Target, a toxin from Pseudomonadota: MKAFVFSPAAEEDLDSIWDYAVENWGQRQAERYIRMIQDTVIGLTDGTQPSQSAQHVRSGYRKVLVGTHVIFFKEDEHLIDLIRILHQRMDPSYHLNEH

Starting binder, a nanobody: EVQLVESGGGLVQPGGSLTLSCAASGFAIGFNTMAWYRQAPGKKRELVAGITLSRRTEYMDSVKGRFTISRDNAKNSVYLQMNSLRAEDTAVYYCAAKPIGKSGGYEYWGQGTLVTVSS

Modelled complex:
Amino acid sequence: MKAFVFSPAAEEDLDSIWDYAVENWGQRQAERYIRMIQDTVIGLTDGTQPSQSAQHVRSGYRKVLVGTHVIFFKEDEHLIDLIRILHQRMDPSYHLNEH
Amino acid sequence: EVQLVESGGGLVQPGGSLTLSCAASGFAIGFNTMAWYRQAPGKKRELVAGITLSRRTEYMDSVKGRFTISRDNAKNSVYLQMNSLRAEDTAVYYCAAKPIGKSGGYEYWGQGTLVTVSS
Repeated sequence: MKAFVFSPAAEEDLDSIWDYAVENWGQRQAERYIRMIQDTVIGLTDGTQPSQSAQHVRSGYRKVLVGTHVIFFKEDEHLIDLIRILHQRMDPSYHLNEH
Repeated sequence: EVQLVESGGGLVQPGGSLTLSCAASGFAIGFNTMAWYRQAPGKKRELVAGITLSRRTEYMDSVKGRFTISRDNAKNSVYLQMNSLRAEDTAVYYCAAKPIGKSGGYEYWGQGTLVTVSS
């Protein structure tokens, strides 16, 4: 099972997703949505979650859809580096340059 | 069962060092802000150090430069390196976790480990 770490931008992405979800769906639904993201990340660490190449956006990047968001990450032998969690309608080319 | 277990406390002379460890079970710390709190006799529990999911840290003023919080999400553990210890650092130290999405204070707490700094 690999380690994982959130970038500062990905942590901010999660905070924003939480705030939006609470405001628009209520706390219970926000908790369920965040748990769905958490389960997806855990699946990346143990190899049970399929992912796709995102090399067309940035070399070496991978992506996975969860709900209405896409997790962009890098992966090596030991680590899953969670770079961004962007709404599926966002242009990843602009947002991935922000780290 | 959710559990946080502290270890590494003990008796140390002023100027000495200790490393506290906190092992978590029943949940993944990688989705939690983690912290160390302490409580000295007759005082209120106070935040010593915190570390976010992205490893951003904060420290109470009196420990800055002397204490370092760190996390190892693969080992599901949090650490507090305490250097240049002083008598006022004597306290029971508690590990705490706050899941992402929770407003308010920390939800999970350990039983504490005693640190005594004495000549």

The site comprised a target strand (A3 to F6), the loop residue S7 and helical surfaces spanning P8 to D19 and I37 to I42. It mixed hydrophobic residues such as F4, F6 and L14 with the acids E11, D15 and D19. Numbering runs sequentially along each chain, without an antibody scheme. All structures and binding changes described here were computed, not measured.

Trial 1 made the mutation I100P in CDR3, where isoleucine rested against target L14. It was predicted to stabilize the complex and became the running best. Proline kept the L14 contact, binder G101 gained a backbone hydrogen bond to target D15, and binder K102 left target E31 for E12 and D19. The rigid ring probably shaped the loop to suit the acidic helix.

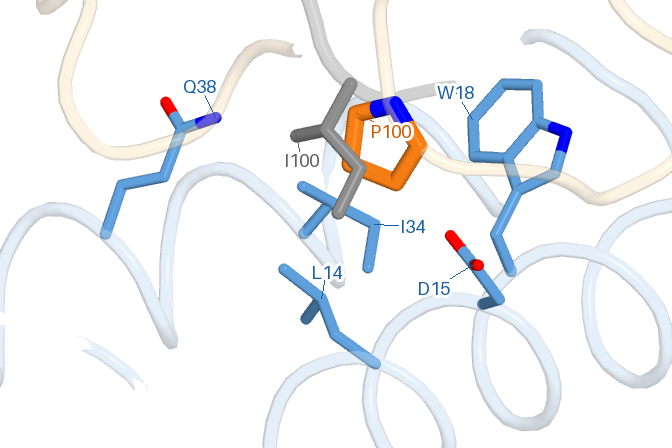
I100P beside target L14, D15 and W18, with the old side chain gray, the new one orange and target residues blue. These views use one predicted model apiece and draw its polar contacts as dashes; the discussion ignores those that don't recur across predictions.

Trial 2, P100V, replaced that proline against target L14 and gave a poorer predicted binder. Valine still touched L14, but the loop lost its hydrogen bond to target D15 and salt bridge to E12, suggesting that proline contributed more than hydrophobic contact.

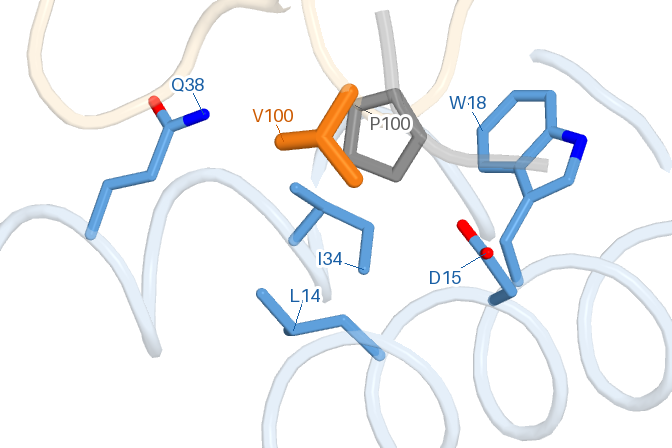
P100V with target L14, D15 and W18.

Trial 3 tested F31L in CDR1, where phenylalanine contacted target F4, F6, Q38, V41 and I42. The mutation was predicted to destabilize the complex. Leucine reached target L14 and I34 but gave up F4, V41 and I42, so the broader aromatic ring likely filled this patch better.

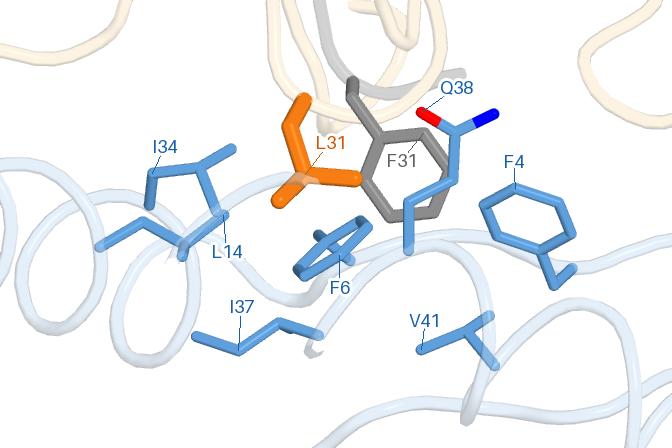
F31L among target F4, F6, L14, Q38 and V41.

In trial 4, G101E added a side chain where the backbone hydrogen-bonded to target D15. The variant was a far poorer predicted binder. Its pose was too uncertain to interpret, though crowding and repulsion from the target's acids were plausible causes.

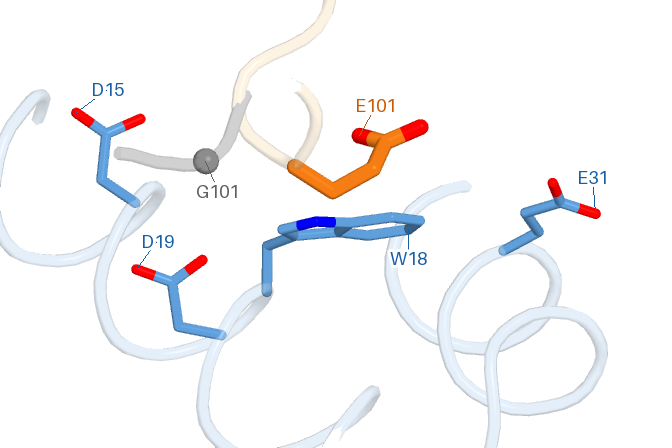
G101E laid onto the earlier design's pose, with target D15, W18, D19 and E31.

Trial 5, K102P, removed a lysine that formed a salt bridge with target E12, lay against D15 and made a backbone hydrogen bond to D19. Predicted binding was poorer. Proline met only target W18, and binder G101 lost its bond to D15, which probably loosened the loop's hold on the helix.

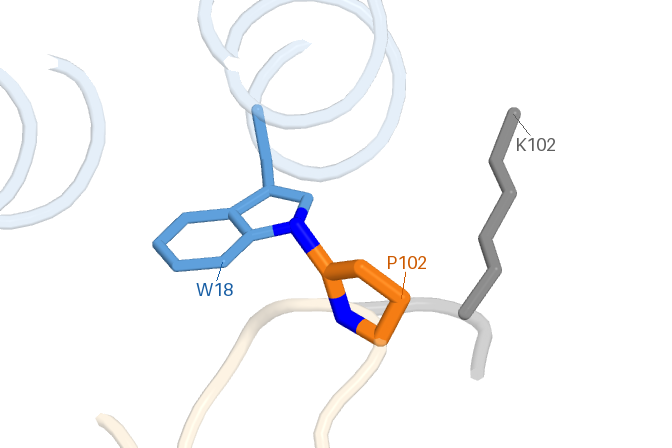
K102P with target W18, the old binder laid onto the new pose.

Trial 6 exchanged the proline on target L14 for glutamine, P100Q, and was predicted to destabilize the complex. As with valine, the L14 contact survived while the loop's bonds to target D15 and E12 disappeared, again pointing to loop shape.

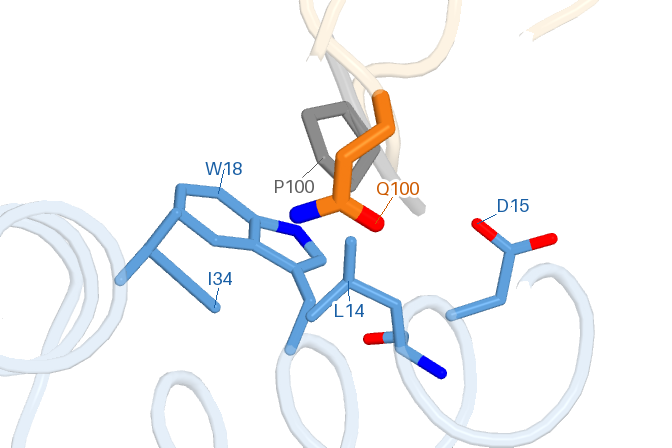
P100Q with target L14, D15, W18 and I34.

Trial 7, K102Y, replaced the lysine spanning target E12, D15 and D19. This made a much poorer predicted binder. Tyrosine found no lasting contact, and CDR2 lost some packing on target S7 and P8. A neutral ring was presumably no substitute for a positive charge beside those acids.

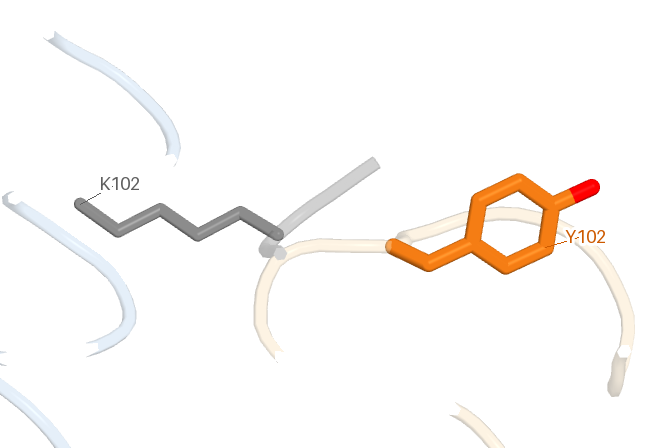
K102Y, with the old binder laid onto the new pose.

Trial 8 introduced A28I in CDR1, where alanine had no consistent contact with the target. The variant was a better predicted binder, making I100P/A28I the running best. Isoleucine reached target Q38 and I42, binder F31 traded I42 for L14 and I37, and framework N73 settled against target F4. The larger side chain apparently extended the hydrophobic interface.

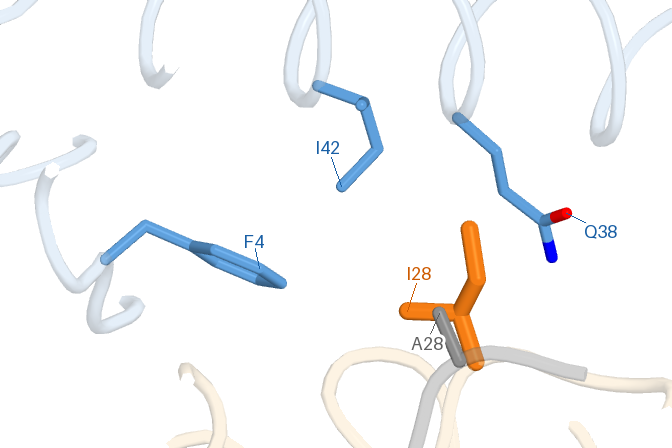
A28I with target F4, Q38 and I42.

Trial 9 made K102L, at a lysine that now lay against target D15 and hydrogen-bonded to S16 and, through backbone, D19. Strong destabilization was predicted. Leucine only grazed target W18, and binder F31 lost target L14 and I37. Aliphatic length alone seemed unable to replace lysine's charged tip.

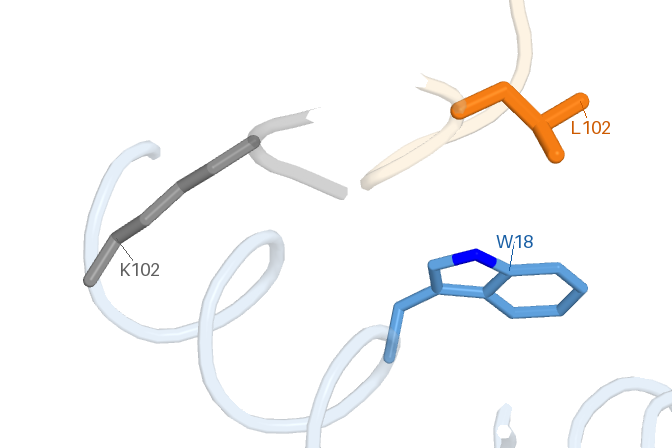
K102L with target W18, the old binder laid onto the new pose.

Trial 10, G101K, changed the glycine bonded to target D15 and yielded a poorer predicted binder. Lysine met target W18 and formed a salt bridge with E31, but the D15 bond was gone. The new contacts probably did not repay the disturbance to the backbone.

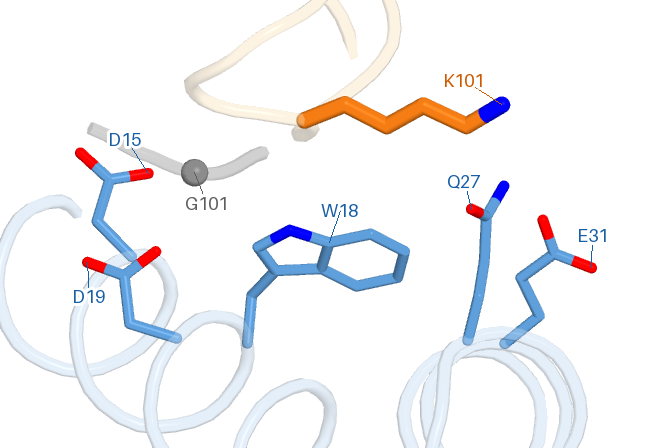
G101K with target D15, W18, D19 and E31.

In trial 11, E58D shortened a CDR2 residue with no regular target contact. Predicted binding was essentially unchanged, and the mutation was not kept. Aspartate also stayed off the target, which likely explained the tie, although binder R56 gained a salt bridge to target E11.

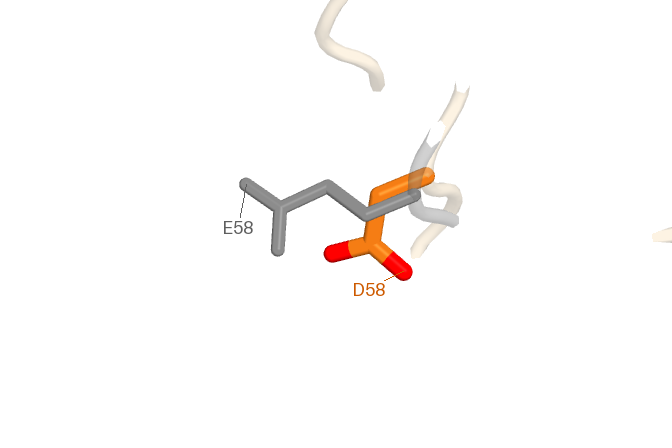
E58D, with no target residue near enough to draw.

Trial 12, L53F, enlarged a CDR2 leucine lying on target F6 and E11. It was predicted to destabilize the complex. Phenylalanine added contact with target L14 and a backbone hydrogen bond to E11, but binder F31 lost L14 and I37. The two binder rings may have competed for space.

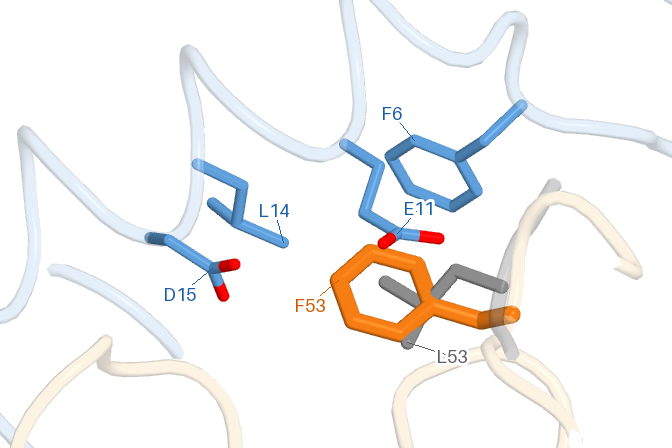
L53F with target F6, E11, L14 and D15.

Trial 13 tested G30V, at a CDR1 glycine that brushed target F4 and F6. A poorer predicted binder resulted. Valine contacted target F4 and Q38, while binder F31 lost F4 and framework A74 lost target A3, suggesting that the added bulk displaced useful packing.

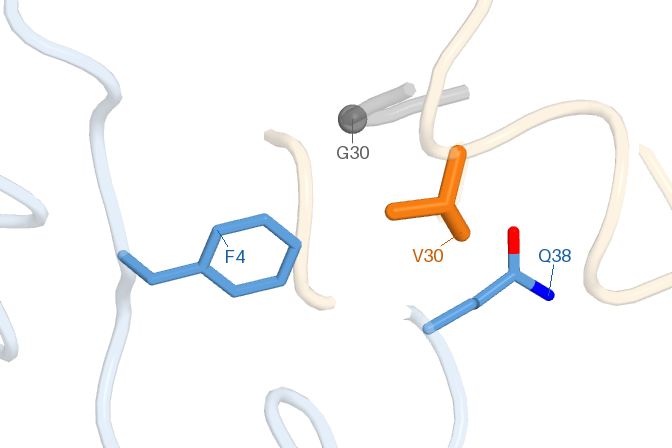
G30V with target F4 and Q38.

Trial 14, S54N, altered a CDR2 serine that sat against target S7 and P8 and hydrogen-bonded to E11 through both backbone and side chain. It was predicted to destabilize the complex greatly. Asparagine retained only P8, and binder T52 also lost its bond to E11. The amide was probably too large for this network.

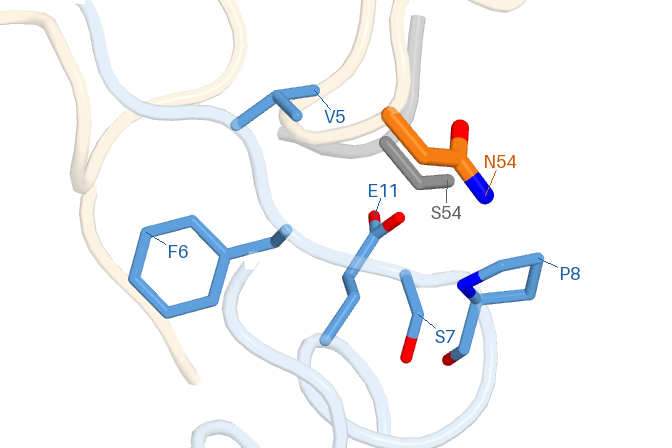
S54N with target F6, S7, P8 and E11.

Trial 15 made S54D at the same serine, beside target S7, P8 and E11. This too was a far poorer predicted binder. Aspartate preserved the packing and backbone bond, but the side-chain bond and binder T52's bond to E11 were lost. Repulsion between the adjacent carboxylates was a likely cause.

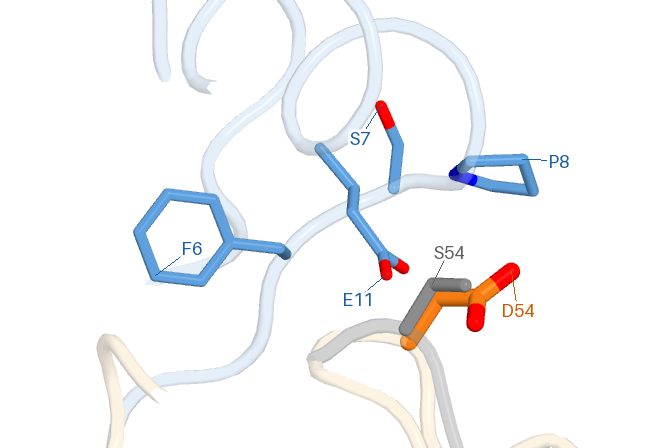
S54D with target F6, S7, P8 and E11.

In trial 16, S54G removed the side chain that touched target S7 and P8 and bonded to E11. The modelled complex was less stable. Glycine kept only the backbone bond, but binder T52 still held E11, perhaps explaining why it cost less than asparagine or aspartate.

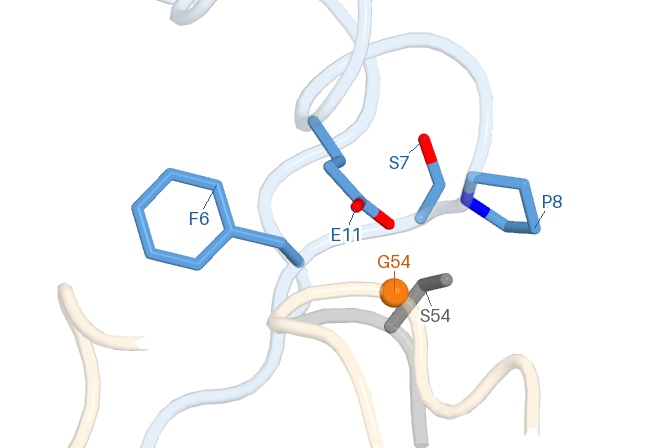
S54G with target F6, S7, P8 and E11.

Trial 17, G101R, revisited the glycine bonded to target D15. Predicted binding fell sharply. Arginine lay against target W18 without the D15 bond. Since glutamate and lysine also fared worse than glycine, size or backbone geometry probably mattered more than charge.

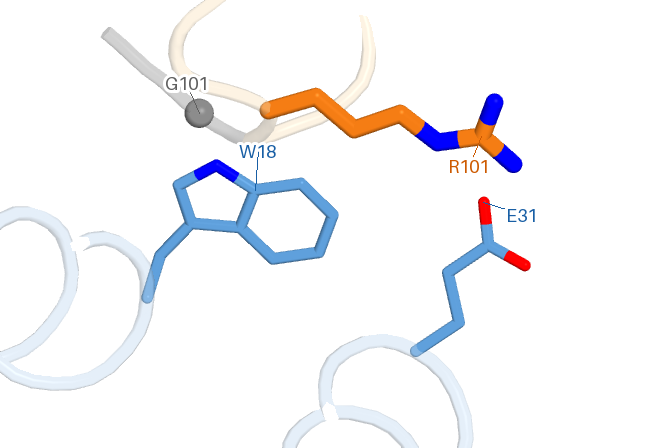
G101R with target W18 and E31, the old binder laid onto the new pose.

Trial 18, P100D, replaced the proline resting on target L14 and was predicted to destabilize the complex severely. Aspartate lost that contact and sat close to target E11 and D15, presumably exchanging hydrophobic packing for charge repulsion.

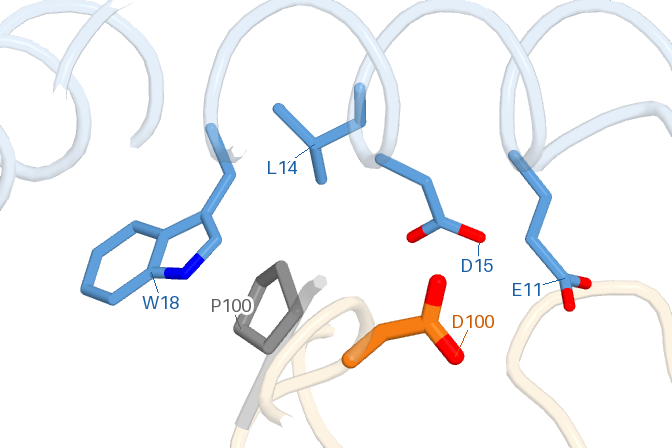
P100D with target E11, L14, D15 and W18.

The best design overall carried A28I/I100P. It was a far better predicted binder than the start, with an interface modelled at moderate confidence.

Final binder: EVQLVESGGGLVQPGGSLTLSCAASGFIIGFNTMAWYRQAPGKKRELVAGITLSRRTEYMDSVKGRFTISRDNAKNSVYLQMNSLRAEDTAVYYCAAKPPGKSGGYEYWGQGTLVTVSS

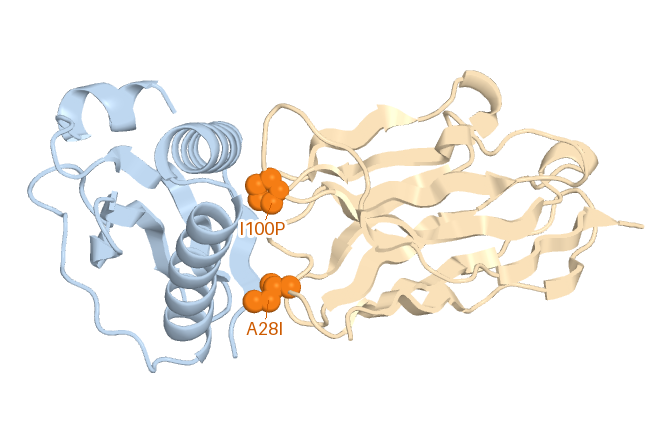
The whole final complex, with the target pale blue, the binder pale orange and the side chains of A28I/I100P as orange spheres.

Against this target, the predictions favored hydrophobic cover from CDR1: binder I28 over target Q38 and I42, and an aromatic F31 among target F4, F6, L14, I37 and V41. Framework N73 and A74 held the target strand alongside. Extra bulk at binder G30 or L53 was disfavored even though it made new contacts.

In CDR2, the preferred arrangement had the small hydroxyl residues T52 and S54 hydrogen-bonding to target E11. In CDR3, it had a rigid P100 on target L14, G101 with its backbone bonded to D15, and a positive K102 along target D15, S16 and D19. The predictions argued against acids at binder positions 54, 100 and 101, anything larger than serine at 54, long side chains at 101, and hydrophobic replacements for the lysine at 102.